# Designing a minibinder for a Pontibacter lipocalin-like domain-containing protein

Target sequence: MMFSFASCELIEDMLPVPGTEEPEPEPEAPSPLEMLVTDSLSTGLVWQLQQVQLDGADFTAAYDQVYQLDNSYFDIRSDGTFSGALLGETYYNDPKWQAEGNVLTLTHDYIVQGLSPTQMVLERTLPAGGPGEVVTYVFVKE

Starting binder sequence: NNLSPEERRMLKLVLSNLPEFVRIIDEAIRKTKDGREIERLAVAKIRQLFGVSEREAEIALTLGMYFYIMVMEERARRGQ

Backbone model:
Amino acid sequence: MMFSFASCELIEDMLPVPGTEEPEPEPEAPSPLEMLVTDSLSTGLVWQLQQVQLDGADFTAAYDQVYQLDNSYFDIRSDGTFSGALLGETYYNDPKWQAEGNVLTLTHDYIVQGLSPTQMVLERTLPAGGPGEVVTYVFVKE
Amino acid sequence: NNLSPEERRMLKLVLSNLPEFVRIIDEAIRKTKDGREIERLAVAKIRQLFGVSEREAEIALTLGMYFYIMVMEERARRGQ
């Protein structure tokens, strides 16, 4: 904001001393949303499902026999839409995605457990609860 | 791959409904310590809930017990 106290002489006498700590806008870490958008734009690649875990146990081979993991992916786009399929659930008509805090919503809500330019780890807790309730999906950018 | 069509169909059923299978197994274990009675109770519930044959329910229970044990061992290793 431009300071325009028009009393020139008085204002000059009130200039801040050097070294006064102005609050810098804290650089915010990129949100999961910002990172997903950036990665989706830069390569034309999608988030391909690589692994499925139940409560940390690796169930990838079992899921692959039923669903063919090559058919599970998310294409997350900067215009706020996504497409893809996850383990037999196909997402039609480019639904909207949302991110708030560490939660990414792709029809269902996922906790983002990890995000890098090449890997995205999403967690969902099944409503029923109990053993096997925590599902972890590991995606790679392809 | 080396699964029969029946086994693959039951694998899909168990993976899609693992919390229900865990609940069924837990309930049966709470009612009795007799392994044959546990199986009978769980098979009956699986048949009732999913509308499958007795053989299909036995396959599903076998898979469900294996997955239940895998999950419970991993939770124990992680201190849960």

Every structure and effect described here is a computed prediction, and none rests on a binding measurement.

## The binder's helices and N-terminal loop

Problem: Is F67W, in the binder's helix 3, predicted to weaken or strengthen binding?

Solution: It weakens predicted binding. Binder F67 lies against target F59 and A62, whereas the tryptophan variant cannot be placed on the target with confidence. The larger ring may not fit there. The starting design remains the current lead.

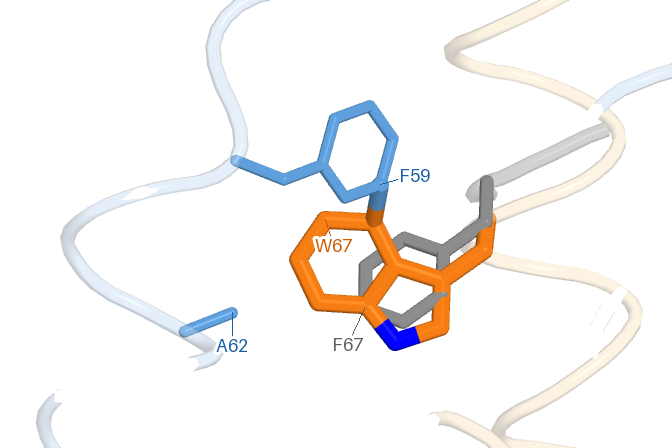
F67W beside target F59 and A62, with the old side chain in gray, the new one in orange and target residues in blue. The close-ups each come from a single predicted structure, whose polar contacts are dashed; the text goes by what most predictions agree on, which may be fewer bonds.

Problem: True or false: L15A, in helix 1, would boost the binder's predicted affinity.

Solution: False; predicted affinity goes down. Binder L15 rests on target A62 and Y63, and with alanine the model finds no reliable binding position. A lone methyl group probably covers too little of this hydrophobic surface. Leucine stays.

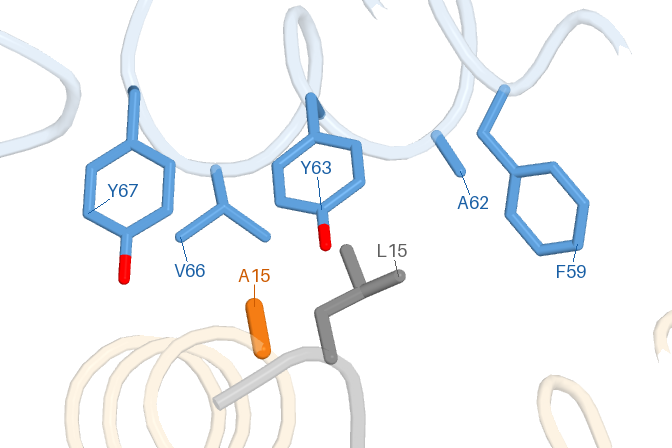
L15A with target F59, A62, Y63, V66 and Y67.

Problem: True or false: L3I, in the binder's N-terminal loop, makes predicted binding weaker.

Solution: False, it is predicted to become stronger. Both leucine and isoleucine touch target Q65, so the contacts do not explain the gain. This variant becomes the current lead.

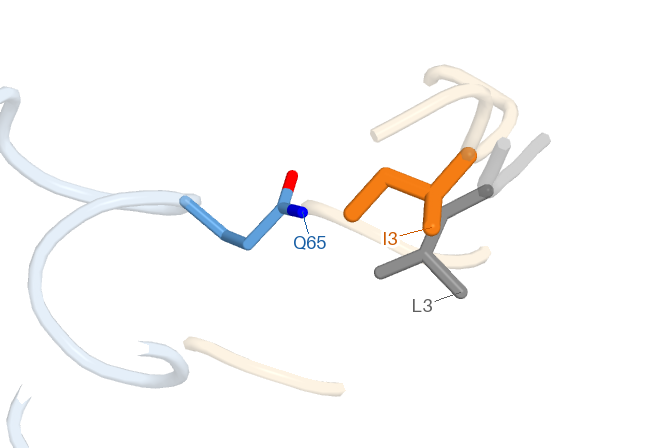
L3I next to target Q65.

## The face of helix 1

Problem: Before P19K goes on an order sheet, is it expected to hurt binding?

Solution: No, it is essentially neutral in the prediction. Binder P19 only grazes target G129 and P131. Lysine lies along target P131, G132 and E133, with a hydrogen bond between its backbone and that of P131, and binder L18 also reaches P131. However, binder V22 loses P131, and binder V71 loses target D55 and F59. Gains and losses may cancel, and proline is retained.

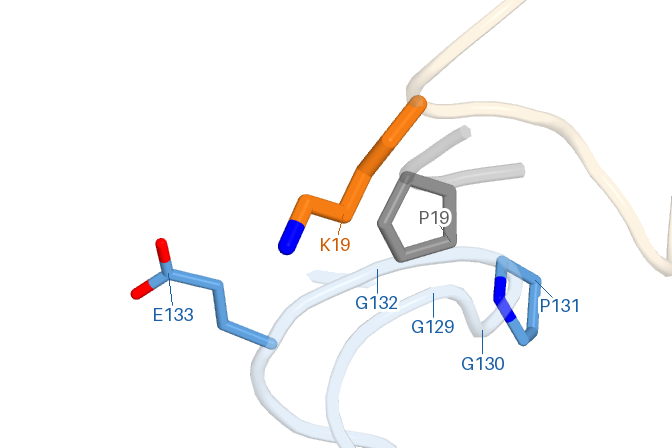
P19K beside the target loop from G129 to E133.

Problem: What is the verdict on S16E in the binder?

Solution: Favourable: predicted binding improves. In the current lead, serine hardly reaches target Y67. Glutamate hydrogen-bonds to it, plausibly because the longer side chain brings an acceptor within range of the tyrosine hydroxyl. Binder P19 also gains contact with target L126. S16E is carried forward.

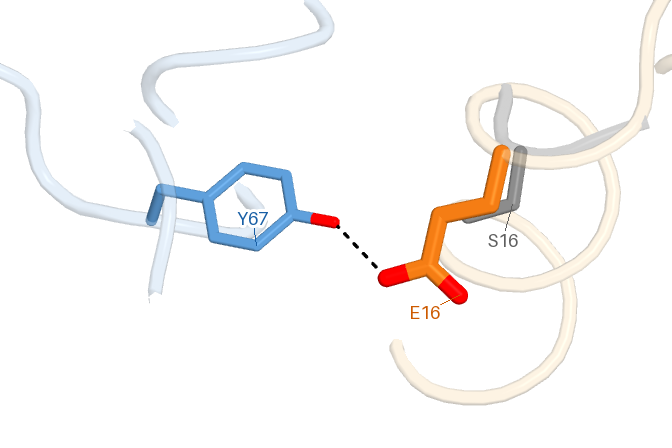
S16E near target Y67.

Problem: Do the binder mutations L11I and R23F together weaken or strengthen modelled binding?

Solution: They weaken it greatly in the model. Binder L11 sits against target V66, while R23 just brushes target A128 and G129. The variant docks differently, and neither new side chain keeps a steady hold on the target. The loss cannot be assigned to either mutation alone, and both are dropped.

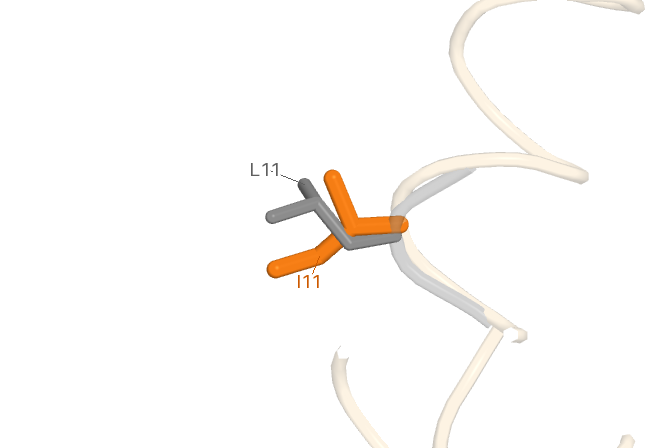
L11I, with the old binder laid onto the new pose and no target residue near enough to draw.

Problem: True or false: K12E would raise the binder's predicted affinity.

Solution: False; predicted affinity falls sharply. Binder K12 lies across target V66 and Y67, and the glutamate variant has no dependable docked position. Glutamate offers less hydrocarbon for packing and reverses the charge facing an acidic target; either could matter. Lysine stays.

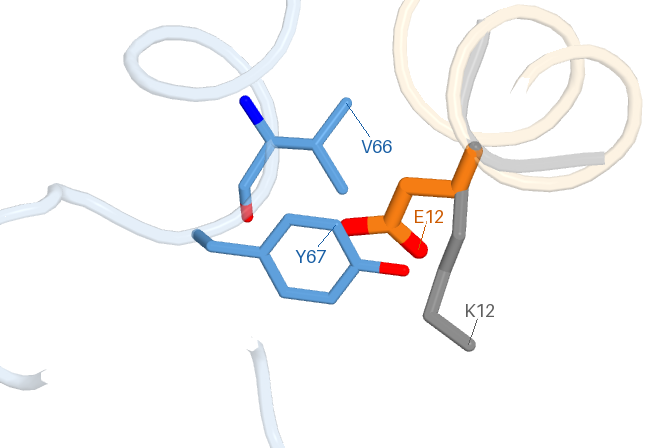
K12E near target V66 and Y67, with the variant laid onto the earlier design's pose.

Problem: True or false: L11A weakens the binder's predicted hold on the target.

Solution: True, it is predicted to become much weaker. The binder shifts, and position 11 trades target V66 for Y67. Binder R8 loses its hydrogen bond to the target Q65 backbone, and binder K12 stops packing against V66 and Y67. Both form backbone hydrogen bonds with Y67 instead, and K12 gains a salt bridge to target E89. These new polar contacts apparently cannot replace the fit that leucine supports, so L11 is kept.

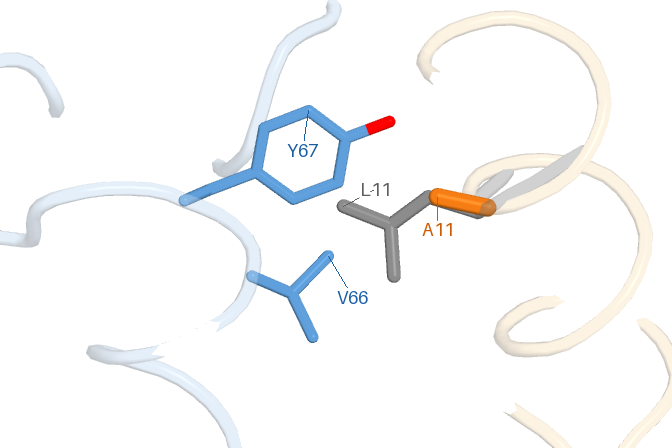
L11A with target V66 and Y67, the old binder laid onto the new pose.

Problem: Would ordering the binder with L15F mean a loss of predicted binding?

Solution: Yes, predicted binding suffers badly. In the current lead, binder L15 nestles among target F59, A62 and Y63. With phenylalanine, no trustworthy complex emerges. Since alanine also lost ground, the site seems to need a particular size and shape, and a rigid ring may crowd it. The mutation is discarded.

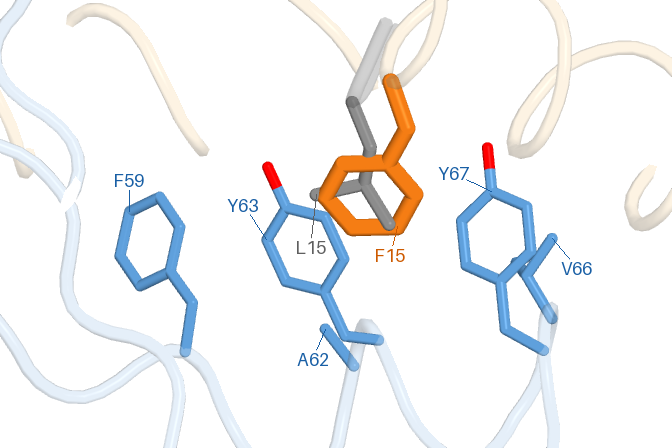
L15F with target F59, A62, Y63, V66 and Y67.

## Where helices 1 and 3 meet the target

Problem: What is the verdict on V71L, in the binder's helix 3?

Solution: Very favourable: predicted binding improves greatly. Valine touches target D55, F59, P131 and G132, while leucine settles against target L54 and F59. Binder L11 gains target A62 and Q65, and binder F67 gains A62. Meanwhile binder P19 loses target L126, binder M72 loses P131, and the salt bridge from binder R75 to target D55 disappears.

Leucine's extra reach probably seats it better on the hydrophobic L54 and F59 patch, which seems worth more than the lost contacts. This variant becomes the current lead.

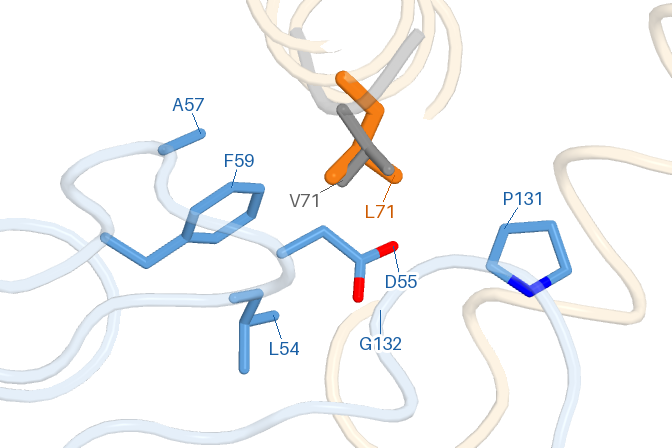
V71L with target L54, D55, A57, F59, P131 and G132.

Problem: Does K12R weaken or strengthen the binder's predicted binding?

Solution: Neither; the prediction holds about steady. Arginine leans on target V66 just as lysine does. Both are long and positively charged, which may be why arginine is tolerated where glutamate is not. The current lead keeps K12.

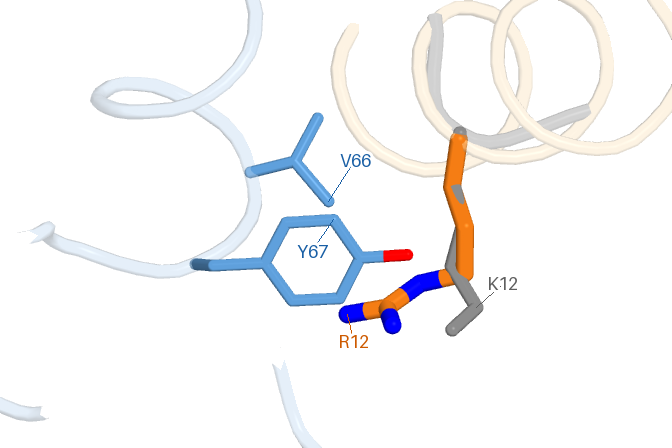
K12R beside target V66 and Y67.

Problem: True or false: L15V would boost the binder's computed affinity.

Solution: False; computed affinity drops. Valine keeps target Y63 but loses F59 and A62, and binder L18 also lets go of F59. Binder F67, L71 and M72 pick up target L54, G132 and P131, respectively, without making up the difference. Valine is probably too short to span this site, and leucine stays.

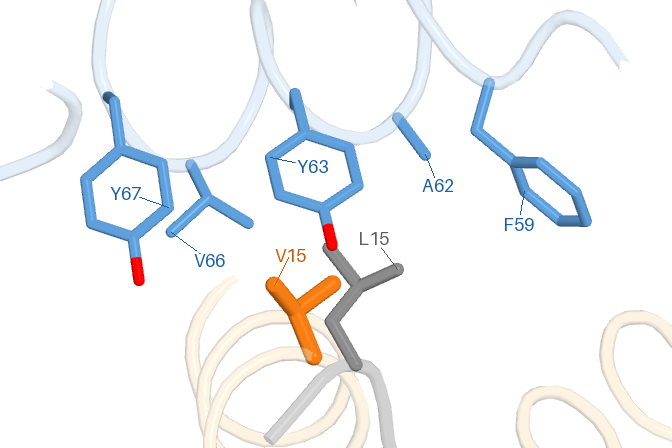
L15V with target F59, A62, Y63, V66 and Y67.

Problem: True or false: R8A, in helix 1, leaves the binder with weaker predicted binding.

Solution: True, predicted binding weakens. Binder R8 hydrogen-bonds to the backbone of target Q65, while alanine makes no lasting contact. Arginine is a long hydrogen-bond donor suited to an exposed backbone carbonyl, and losing that link is the likely cost. R8 is retained.

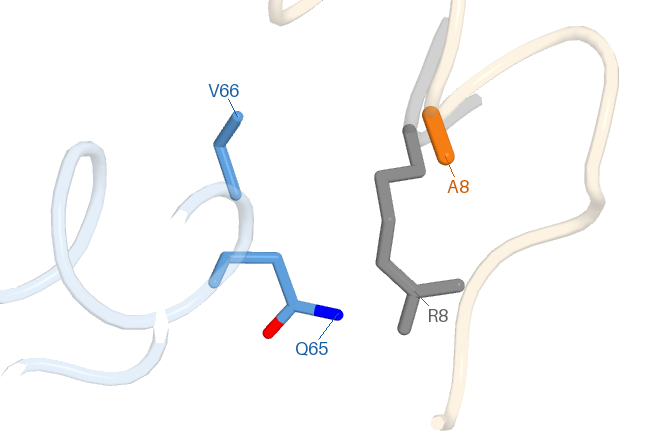
R8A near target Q65 and V66.

Problem: Before a binder with L15M is ordered, is the mutation expected to hurt binding?

Solution: Yes, binding suffers in the prediction. Methionine keeps target A62 and Y63 and extends to V66 and Y67, but gives up F59. Binder L18 also loses F59, and binder L11 loses Q65, although binder Y66 gains target F59 and binder F67 gains L54. As with valine, helix 1 loses touch with F59, suggesting that leucine's branched shape matters as well as its hydrophobicity. The current lead is unchanged.

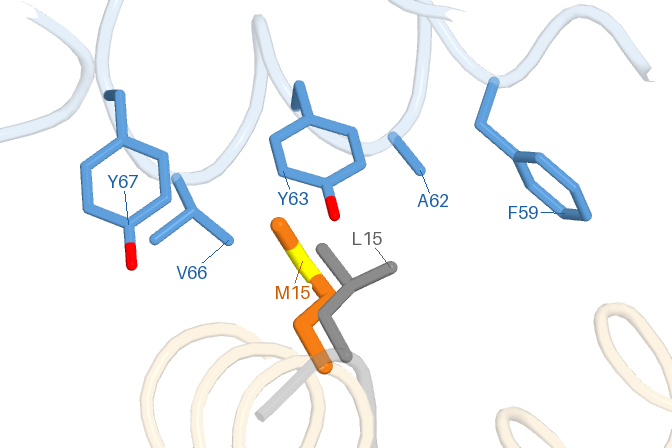
L15M with target F59, A62, Y63, V66 and Y67.

## Helix 1 against the target's loop and helix

Problem: What is the verdict on V22L in the binder?

Solution: Very unfavourable, with much weaker predicted binding. Valine and leucine both contact target P131, so the contacts leave this large loss unexplained. The mutation is not carried forward.

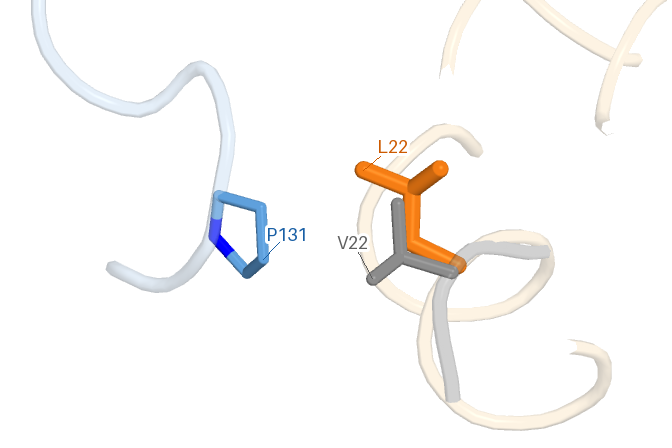
V22L next to target P131.

Problem: Is L11W predicted to weaken or strengthen the binder's grip?

Solution: It weakens predicted binding severely. Tryptophan keeps target Q65 and V66 but loses A62. Binder L15 moves off target F59 and A62 and onto V66, and binder L18 loses F59. Binder Y66 and F67 gain target F59 and L54, respectively. The bulky ring seems to displace helix 1 from F59. With alanine also faring poorly, position 11 appears to suit a medium-sized side chain, and leucine stays.

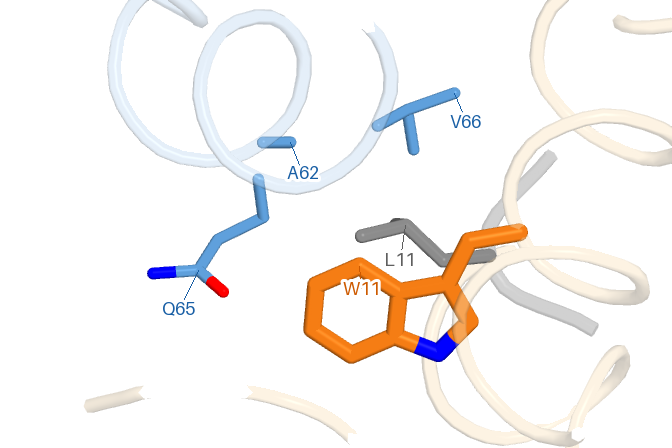
L11W with target A62, Q65 and V66.

Problem: True or false: V22I in helix 1, together with L61G in helix 3, would boost the binder's predicted affinity.

Solution: True, predicted affinity goes up. Isoleucine touches target P131 as valine does, and binder position 61 has no stable target contact before or after. Isoleucine shares valine's branching near the backbone, which leucine lacks, and that shape may suit position 22. Still, the contacts do not explain the gain, and neither mutation can be credited alone. Both are carried forward.

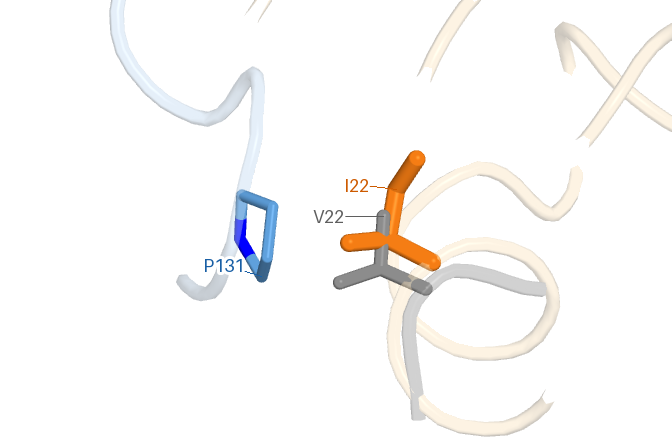
V22I next to target P131.

## What this target wants from a binder

The last variant is the best overall. It carries L3I, S16E, V22I, L61G and V71L, has a confidently modelled interface, and is predicted to bind far better than the starting design.

Final binder sequence: NNISPEERRMLKLVLENLPEFIRIIDEAIRKTKDGREIERLAVAKIRQLFGVSEREAEIAGTLGMYFYIMLMEERARRGQ

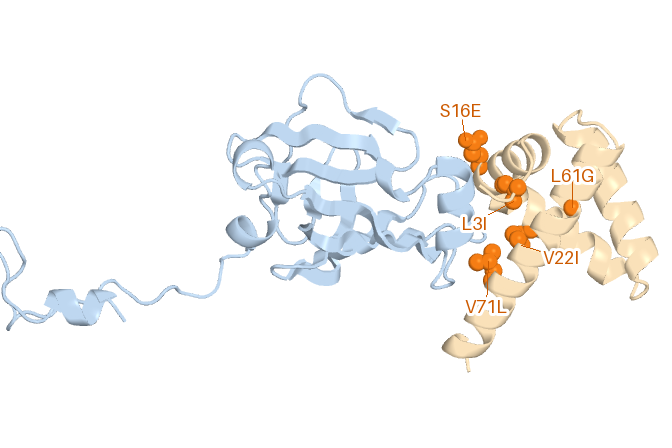
The whole final complex, with the target in pale blue, the binder in pale orange and side chains that differ from the start as orange spheres.

The predictions favour a closely fitted hydrophobic centre. Binder L15, L18, F67, M70 and L71 gather around target F59, with L71 also reaching L54, while binder L11 covers target A62, Q65 and V66. Leucine is the preferred side chain among those tried at 11, 15 and 71, and phenylalanine is preferred to tryptophan at 67.

Around that centre, the predictions favour long polar side chains on the binder: arginine at 8 for the target Q65 backbone, lysine or arginine at 12 over target V66, and glutamate at 16 for target Y67. At the edges, they favour isoleucine at 3 beside target Q65, and valine or isoleucine at 22 beside target P131, though isoleucine there is tested only alongside L61G.

They argue against shrinking binder positions 8, 11 or 15, placing large rings at 11 or 15, and using methionine at 15, glutamate at 12 or leucine at 22. Extra contacts at the rim do not reliably improve predicted binding, especially when the packing around target F59 is disturbed.